# Maturing a Nanobody Against a DUF2314 Domain-Containing Protein from *Ralstonia*

Target, a DUF2314 domain-containing protein: MFLFWRKKKAEPPTASPEEPLFVRVHDQDEEMMHAHARASASLDQFVTHLQRPGGHICAAKLRLNDPESSERLGEQRFVNLWLAPIQQDSLGNVFRGQFFEVPKELAQWYRVGQARQFTRDDIVDWFVNDAGLMHGAFTLRVVRERLAESKRAEFDRHTGVVQWADDGAGSHSK

Starting nanobody, with both chains numbered sequentially from their first residue: EVQLVESGGGLVQAGGSLRLSCVASGIIISRHVLAWYRQPPGNERDWVATIMLGHPSYADSVKGRFTVSRDNAKNTLYLQMNSLEPEDTATYYCWDFNSGIWGQGTLVTVSS

Folding the sequences together gives this model.
Amino acid sequence: MFLFWRKKKAEPPTASPEEPLFVRVHDQDEEMMHAHARASASLDQFVTHLQRPGGHICAAKLRLNDPESSERLGEQRFVNLWLAPIQQDSLGNVFRGQFFEVPKELAQWYRVGQARQFTRDDIVDWFVNDAGLMHGAFTLRVVRERLAESKRAEFDRHTGVVQWADDGAGSHSK
Amino acid sequence: EVQLVESGGGLVQAGGSLRLSCVASGIIISRHVLAWYRQPPGNERDWVATIMLGHPSYADSVKGRFTVSRDNAKNTLYLQMNSLEPEDTATYYCWDFNSGIWGQGTLVTVSS
């Protein structure tokens, strides 16, 4: 059962086993905007991880059109969706990943398992999970801190995080 | 090297249940993105379910009926299939996104 809390003004929490854990976040939120800025400033670290062989999981969060909200509200709206695993083409300019989580209201435009190509300019967050050591994930760190304590264990099981990497001082767990 | 070995397939009546297993060697499955695919007779392989970290995801045709999970101590991926229908008849494959390796498959036949 997935229990992921989407940040919205005054909306009561709703537990749902089918709701996406990595669902959209409020774009005008100052804390989230800062997290996205940290992600953009560190994309070279993400690319370095992508080129490293081994058993680690790389994901990217993309800013995408939200046709459902755009039509309903009469103005262009965006949604952020995560793709994984991420691969990079031989020239290093194009990335490819698959949607692994899509809200039901977006299912006719974006489908789980659908591949998508993108560039660095499309990436608004990234993570690398190396055996529980989580690099990047700047918006996910914000989401976790906003979760009620009782929900954090489920978040950690879902994301696989054991330890957050910090300033490149990551350590190997015994 | 990397090997994925599926088991648990067989003949089952419509409405029944099966649990498929995929035992992995050469990888640590908790560090990989793993998936189940199926190939119905005379058709192409279709995506069924993926597990990444602790996040499962499912094709629409199996949501609510199938559950993907893993046991890290046994290095084994599972697919619990409930409320089986004849259209679920297929060879089921385990796939590791990170290595690109497929298992050999296990046949599931659902009779009416």

Every structure and every outcome below is computed by a structure prediction model; none of it has been tested in the laboratory.

## V33T

The first candidate carries a single mutation in CDR1, V33T. In the parent sequence, which here is the starting nanobody, Val33 rests against the target's Ile57 and Pro85, two nonpolar side chains.

V33T is worth a look, because it is predicted to impair binding badly. The parent sequence stays as it is. The model finds no placement of this variant that it trusts, so there are no new contacts to read. Threonine is close to valine in size but brings a polar hydroxyl group, and that polarity probably suits this greasy spot poorly.

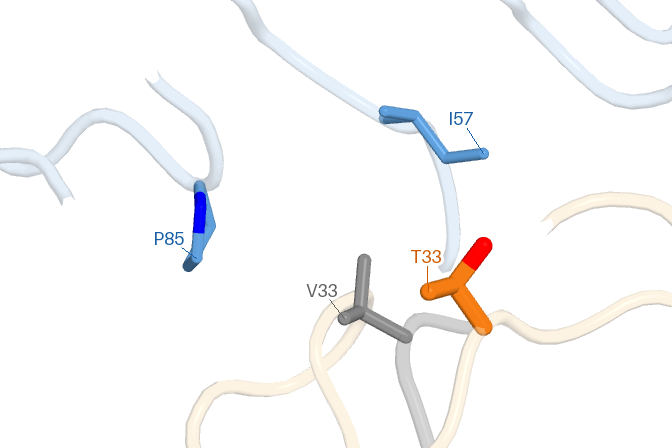
Close-up of V33T, with the old side chain in gray, the new one in orange and the target's Ile57 and Pro85 in blue. Only one of the repeated predictions is pictured each time, with dashes for its possible hydrogen bonds; some don't hold up in repeat predictions, and the text doesn't count them.

## M52L and L53P

This candidate changes two neighbors in CDR2. Met52 touches the target's Ile57, Ala84 and Phe100. Leu53 sits against the target's Ile57, Phe127, Asn129 and Thr159.

For the M52L and L53P variant, we'd expect binding to be much weaker than the running best's, so the parent sequence is unchanged. Again the model offers no reliable pose. Proline restricts the backbone, which may keep this loop from taking the shape it needs, but the two mutations arrive together and neither can be blamed alone.

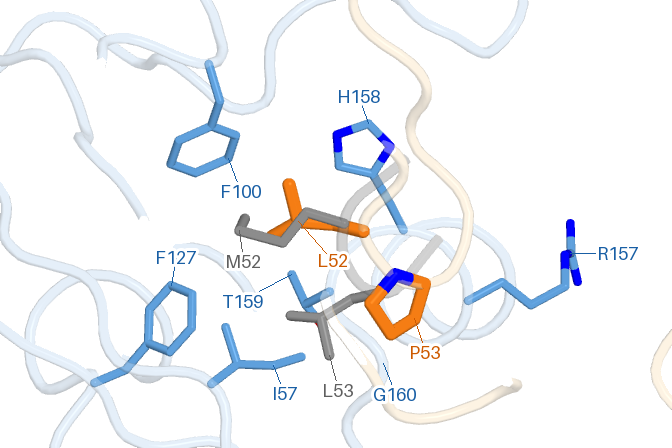
Close-up of M52L and L53P, with the target's Ile57, Phe100, Phe127, Arg157, His158, Thr159 and Gly160.

## R31A and F97Y

Here the mutations fall in separate loops. Arg31, in CDR1, lies against the target's Gly55. Phe97, in CDR3, contacts the target's Pro85 and Gln98.

Bottom line on R31A with F97Y: much poorer predicted binding, and the parent sequence is kept. The predicted complex is too uncertain to show what replaces the old contacts. Alanine gives up most of arginine's length and all of its charge, which may cost the contact at Gly55. The tyrosine could matter just as much, and this pair can't separate them.

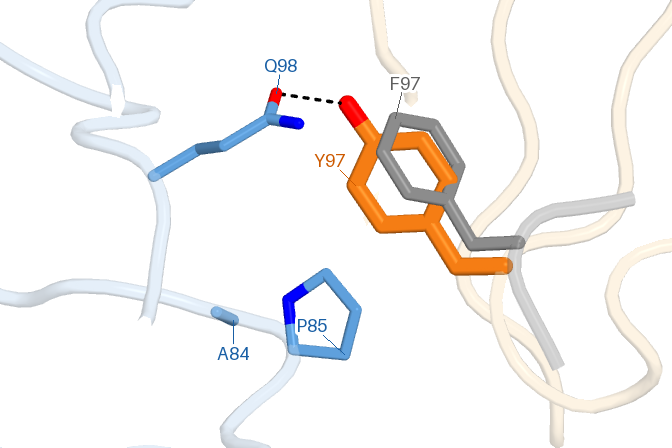
Close-up of F97Y, with the target's Ala84, Pro85 and Gln98.

## M52L and L53Q

Position 52 again changes to leucine, this time beside a glutamine at position 53. The parent sequence still has Met52 against the target's Ile57, Ala84 and Phe100, and Leu53 against Ile57, Phe127, Asn129 and Thr159.

M52L with L53Q is worth a look, because it is predicted to impair binding severely. The parent sequence carries on, and no dependable pose emerges for the variant. Glutamine is polar, while much of what Leu53 touches is greasy, so the mismatch at position 53 is a plausible cause. M52L is present too, however, and its share is unknown.

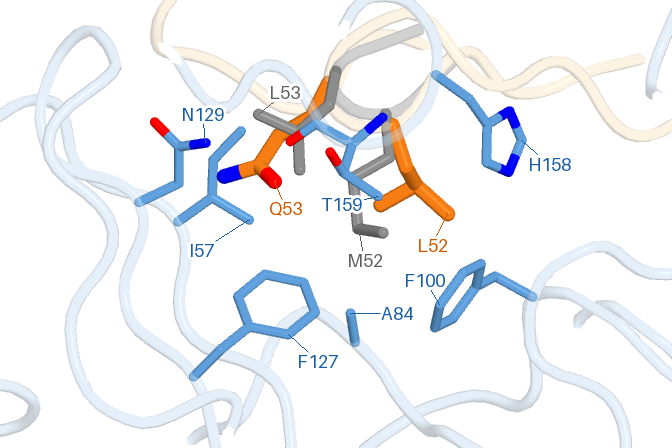
Close-up of M52L and L53Q, laid onto the earlier design's pose, with the target's Ile57, Ala84, Phe100, Phe127, Asn129, His158 and Thr159.

## L53I and G54P

The next candidate keeps position 53 greasy, with isoleucine in place of leucine, and puts proline at position 54. Leu53 has the contacts just described. Gly54 works through its backbone, which hydrogen bonds with the backbone of the target's Arg157 and His158.

For the L53I and G54P variant, we'd expect binding to be far weaker than the running best's. The parent sequence does not change. The model can't place the variant with confidence. Proline is less able than glycine to form backbone hydrogen bonds, so the link to Arg157 and His158 is likely at risk, though L53I may contribute.

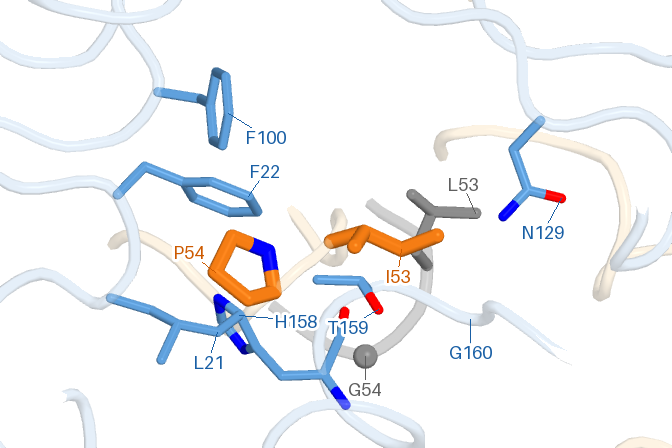
Close-up of L53I and G54P, laid onto the earlier design's pose, with the target's Leu21, Phe22, Phe100, Asn129, His158, Thr159 and Gly160.

## L53D and N98L

This candidate places an aspartate at position 53 and a leucine at position 98 in CDR3. Leu53 fills the same mostly greasy site as before, while Asn98 makes only slight contact with the target's His56.

Bottom line on L53D with N98L: much poorer predicted binding, so the parent sequence holds. No trustworthy pose comes back. A negative charge is a poor match for the target's Ile57 and Phe127, which probably hurts. Asn98 has little contact to lose, but N98L isn't tested alone.

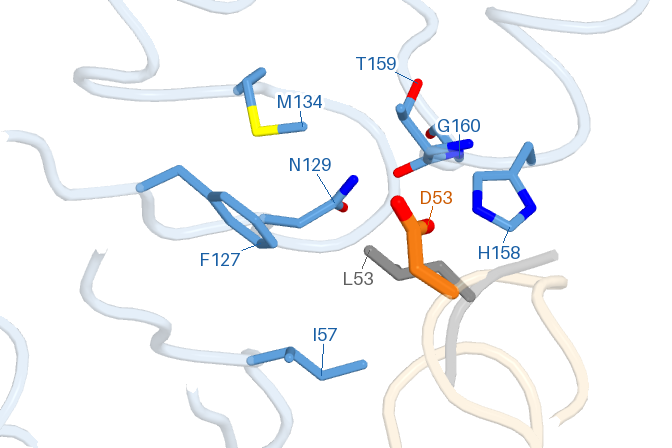
Close-up of L53D, laid onto the earlier design's pose, with the target's Ile57, Phe127, Asn129, Met134, His158, Thr159 and Gly160.

## G54N, S57R and F97I

Three mutations come together. Gly54 makes its backbone hydrogen bonds with the target's Arg157 and His158. Ser57, at the far end of CDR2, only grazes the target's Phe100 and Val112. Phe97 contacts the target's Pro85 and Gln98.

The trio G54N, S57R and F97I is worth a look, because it is predicted to improve binding to the target. It becomes the new parent sequence.

Asn54 keeps the backbone bond with His158, and its side chain now hydrogen bonds to the backbone of Arg157. Arg57 forms a salt bridge with the target's Glu101, hydrogen bonds to the backbone of Glu18 and Glu19, and touches Pro20 and Phe100. Ile97 keeps both of phenylalanine's contacts. The new pairing of opposite charges at position 57 may help, but the gain belongs to the set of three.

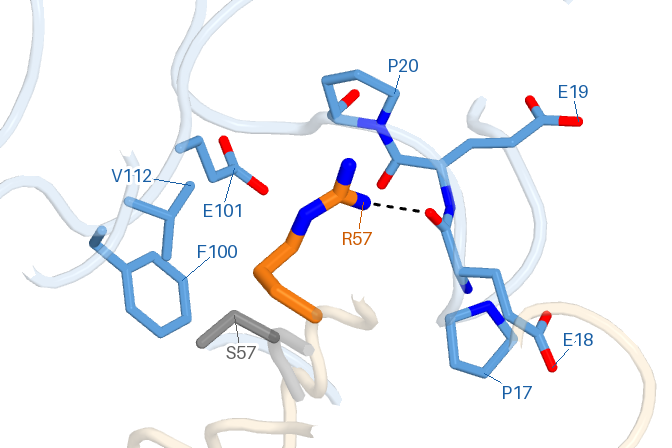
Close-up of S57R, with the target's Pro17, Glu18, Glu19, Pro20, Phe100, Glu101 and Val112.

## R57S and I97F

This candidate takes two positions back to their starting residues while leaving Asn54 in place. Arg57 has its salt bridge with the target's Glu101 and its bonds to the Glu18 and Glu19 backbone, and Ile97 touches Pro85 and Gln98.

For the R57S and I97F variant, we'd expect binding to be weaker than the running best's. The parent sequence keeps Arg57 and Ile97.

Ser57 has only a faint contact with the target's Val112, and Phe97 reaches Pro85 but no longer Gln98. The whole pose also shifts. Losing the charge pair with Glu101 is a likely cost, though the change at position 97 could account for part of the drop.

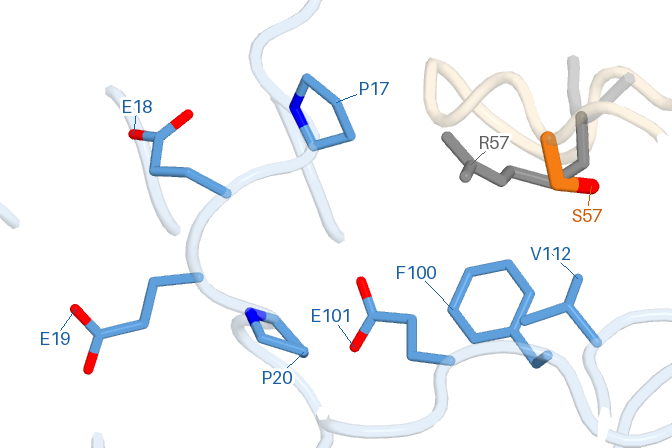
Close-up of R57S, with the target's Pro17, Glu18, Glu19, Pro20, Phe100, Glu101 and Val112.

## M52L

Now M52L appears by itself. In the current parent sequence, Met52 touches the target's Phe22, Ile57, Ala84, Phe100 and Phe127.

Bottom line on M52L: improved predicted binding. Leu52 joins the parent sequence.

Leu52 keeps Phe22, Ala84 and Phe100 but gives up Ile57 and Phe127. Fewer contacts with a better prediction is a puzzle, and the contacts don't explain it. The result does shed light on the two earlier candidates that paired M52L with a change at position 53: it suggests that proline and glutamine at position 53 did the damage, with the caution that the surrounding sequence has since changed.

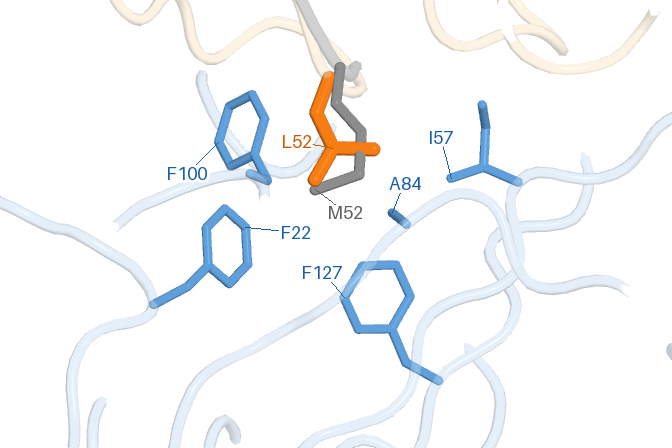
Close-up of M52L, with the target's Phe22, Ile57, Ala84, Phe100 and Phe127.

## L52F, L53I and R57E

All three mutations are in CDR2. Leu52 touches the target's Phe22, Ala84 and Phe100, and Leu53 touches Ile57, Phe127, Asn129 and Thr159. Arg57 has its salt bridge with Glu101 and a side-chain hydrogen bond to the backbone of Glu18.

L52F, L53I and R57E together are worth a look, because they are predicted to impair binding greatly. The parent sequence remains.

This time there is a pose to examine. Phe52 gains contact with the target's Ile57 and Phe127, while Ile53 loses Phe127. Glu57 lies close to the target's Glu101, and two negative charges repel, which is the likeliest problem. His55 also loses its backbone bond with His158. The three effects remain entangled.

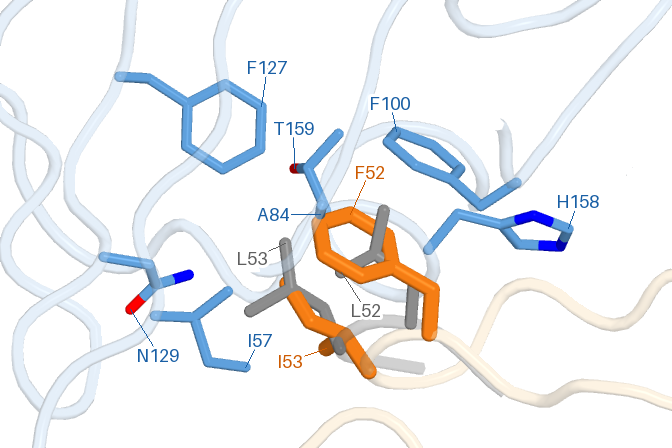
Close-up of L52F and L53I, with the target's Ile57, Ala84, Phe100, Phe127, Asn129, His158 and Thr159.

## R31T, N54Q and H55V

This candidate alters three residues with polar roles. The side chain of Arg31 hydrogen bonds to the backbone of the target's Gly54. Asn54 bonds with Arg157 and His158. His55 hydrogen bonds to Glu101 and His158 through its side chain, pairs with His158 through its backbone, and touches Leu21, Phe22 and Phe100.

For the R31T, N54Q and H55V variant, we'd expect binding to be far weaker than the running best's, and the parent sequence stands. The model gives no pose worth reading. Valine's side chain can't form hydrogen bonds, so the links from His55 to Glu101 and His158 are probably a serious loss, but the other two mutations may share the blame.

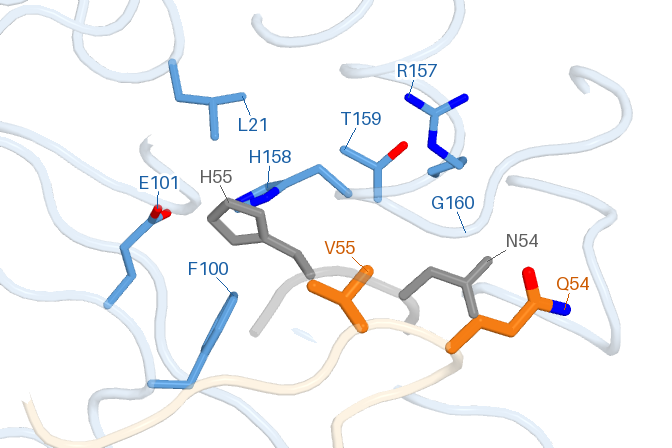
Close-up of N54Q and H55V, with the target's Leu21, Phe100, Glu101, Arg157, His158, Thr159 and Gly160.

## R31W, L53F and R57Y

Three aromatic residues go in at once. They replace Arg31, which bonds to the backbone of the target's Gly54; Leu53, in its site by Ile57, Phe127, Asn129 and Thr159; and Arg57, the salt-bridge partner of Glu101.

Bottom line on R31W, L53F and R57Y: much poorer predicted binding. The parent sequence is retained, and the variant's pose is too doubtful to interpret. Two positive charges disappear, including the one facing Glu101, which may explain part of the fall. Phenylalanine's extra bulk at position 53 is another candidate cause.

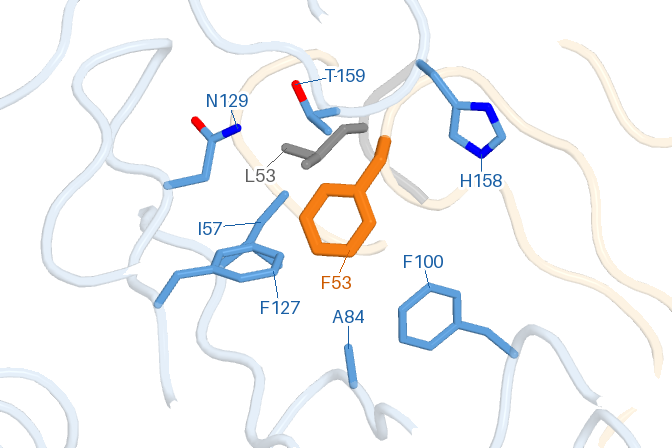
Close-up of L53F, with the target's Ile57, Ala84, Phe100, Phe127, Asn129, His158 and Thr159.

## I97F

I97F now stands alone, with Arg57 still in place. Ile97 touches the target's Pro85 and Gln98.

I97F is worth a look, because it is predicted to impair binding to the target. The parent sequence keeps Ile97.

Phe97 contacts the target's Pro85, Ile86 and Gln87 but loses Gln98, and the pose shifts. Elsewhere, Arg31 loses its bond to the Gly54 backbone and Thr50 loses Phe100. The larger aromatic ring may not fit here without disturbing the rest of the interface.

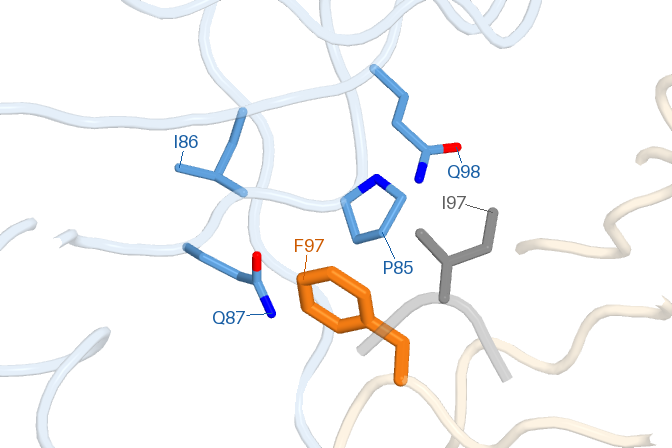
Close-up of I97F, with the target's Pro85, Ile86, Gln87 and Gln98.

## T50I and L52F

Both mutations add greasy bulk to CDR2. Thr50 touches the target's Phe100, and Leu52 touches Phe22, Ala84 and Phe100.

For the T50I and L52F variant, we'd expect binding to be about on par with the running best's. The parent sequence is not replaced.

Ile50 adds contact with the target's Val112, and Phe52 adds Ile57 and Phe127. Meanwhile, Arg31 loses its bond to the Gly54 backbone, and His55 loses its backbone bond with His158. The extra greasy contact may simply be offset by the lost hydrogen bonds.

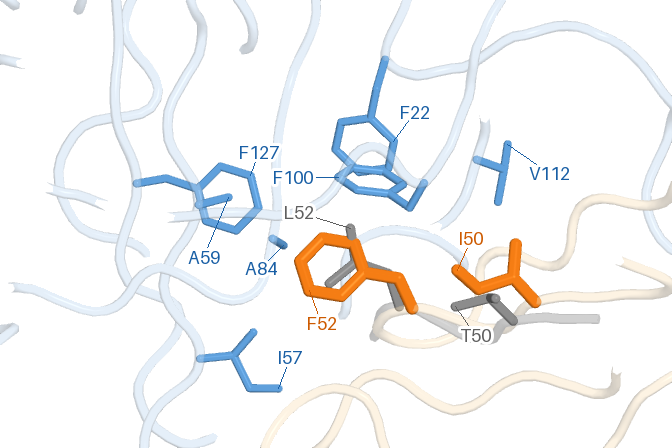
Close-up of T50I and L52F, with the target's Phe22, Ile57, Ala59, Ala84, Phe100, Val112 and Phe127.

## R57F and I97V

This candidate pairs an aromatic residue at position 57 with a smaller one at position 97. Arg57 holds its salt bridge with the target's Glu101, and Ile97 touches Pro85 and Gln98.

Bottom line on R57F with I97V: much poorer predicted binding, and the parent sequence stays.

Phe57 touches the target's Phe100, Glu101 and Val112, while Val97 keeps only Pro85. The pose shifts, and Thr50 and His55 both lose Phe100. Phenylalanine can't replace arginine's charge pairing with Glu101, a probable cost, although the shorter side chain at position 97 may add to it.

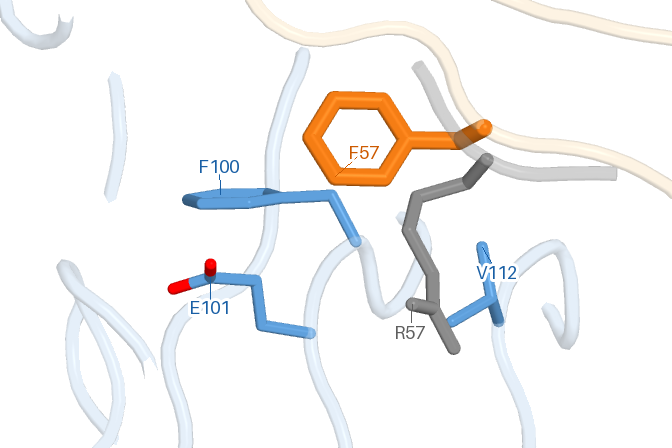
Close-up of R57F, with the old binder laid onto the new pose and the target's Phe100, Glu101 and Val112.

## R57A and I97F

The same two positions change again, now to alanine and phenylalanine. The parent sequence still has Arg57 paired with the target's Glu101, and Ile97 against Pro85 and Gln98.

R57A with I97F is worth a look, because it is predicted to improve binding to the target. Both mutations enter the parent sequence.

Ala57 retains a contact with Glu101 but no salt bridge. Phe97 now reaches the target's Pro85, Gln98, Phe100 and Gly113, and Trp95 also gains Gly113. Since I97F alone is predicted to do harm beside Arg57, the benefit seems to depend on the partner. Alanine's small size may leave room for the ring, but size can't be the whole story: the earlier variant with Ser57 and Phe97, which still had Met52, lost ground.

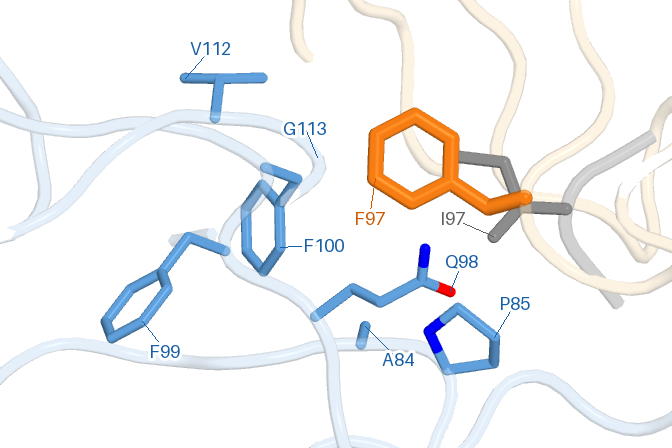
Close-up of I97F, with the target's Ala84, Pro85, Gln98, Phe99, Phe100, Val112 and Gly113.

## L53H and N54D

This candidate changes adjacent residues in CDR2. Leu53 sits against the target's Ile57, Phe127, Asn129 and Thr159. Asn54 hydrogen bonds to the Arg157 backbone through its side chain and to His158 through its own backbone.

For the L53H and N54D variant, we'd expect binding to be far weaker than the running best's, so the parent sequence is unchanged. The model reaches no confident arrangement. Histidine is more polar than leucine and probably suits the greasy part of this site less well, but N54D changes at the same time.

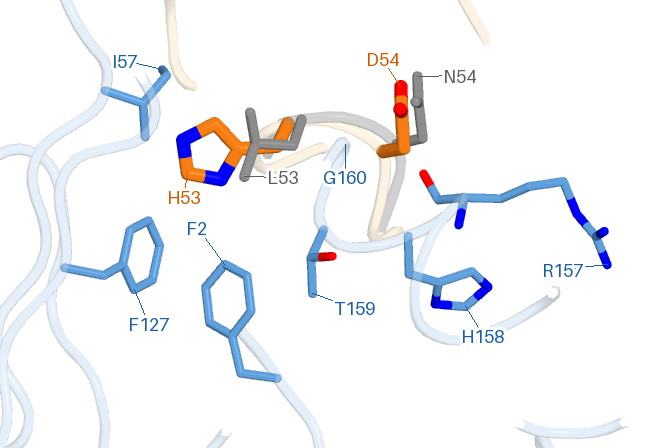
Close-up of L53H and N54D, laid onto the earlier design's pose, with the target's Phe2, Ile57, Phe127, Arg157, His158, Thr159 and Gly160.

## The best sequence

The best candidate overall is the one that brought in R57A and I97F. Compared with the starting nanobody, it differs by M52L, G54N and S57A; position 97 is back to its original phenylalanine. Its binding is predicted to be far stronger than the starting nanobody's.

Best sequence: EVQLVESGGGLVQAGGSLRLSCVASGIIISRHVLAWYRQPPGNERDWVATILLNHPAYADSVKGRFTVSRDNAKNTLYLQMNSLEPEDTATYYCWDFNSGIWGQGTLVTVSS

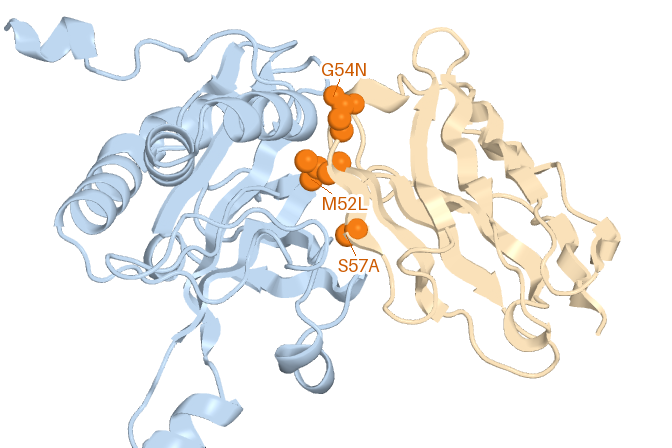
The whole final complex, with the target in pale blue, the binder in pale orange and the side chains that differ from the start as orange spheres.

## What this target wants from a binder

The predictions favor a CDR2 that is greasy at its center and polar just beyond. At position 53, they favor leucine: proline, glutamine, isoleucine, aspartate, phenylalanine and histidine all appear only in candidates that fall far behind, though never alone. At position 52, leucine beats methionine in a direct test, and phenylalanine looks tolerable alongside T50I.

Next door, asparagine at position 54 and histidine at position 55 supply hydrogen bonds to the target's Arg157, His158 and Glu101. Proline, glutamine and aspartate at position 54, and valine at position 55, all occur in failing combinations.

Positions 57 and 97 are best chosen together. Arginine at 57 works with isoleucine at 97, and alanine at 57 works with phenylalanine at 97. Glutamate at 57 is best avoided, since it faces the target's Glu101, and the aromatic residues tried there also fare badly in company.

In CDR1, the predictions favor valine at position 33, where even threonine is costly, and arginine at position 31, whose replacements all sit in failing groups. The broad lesson is to match greasy with greasy around the target's Ile57, Pro85 and Phe127, keep the hydrogen bonds at Arg157 and His158, and keep negative charge away from Glu101.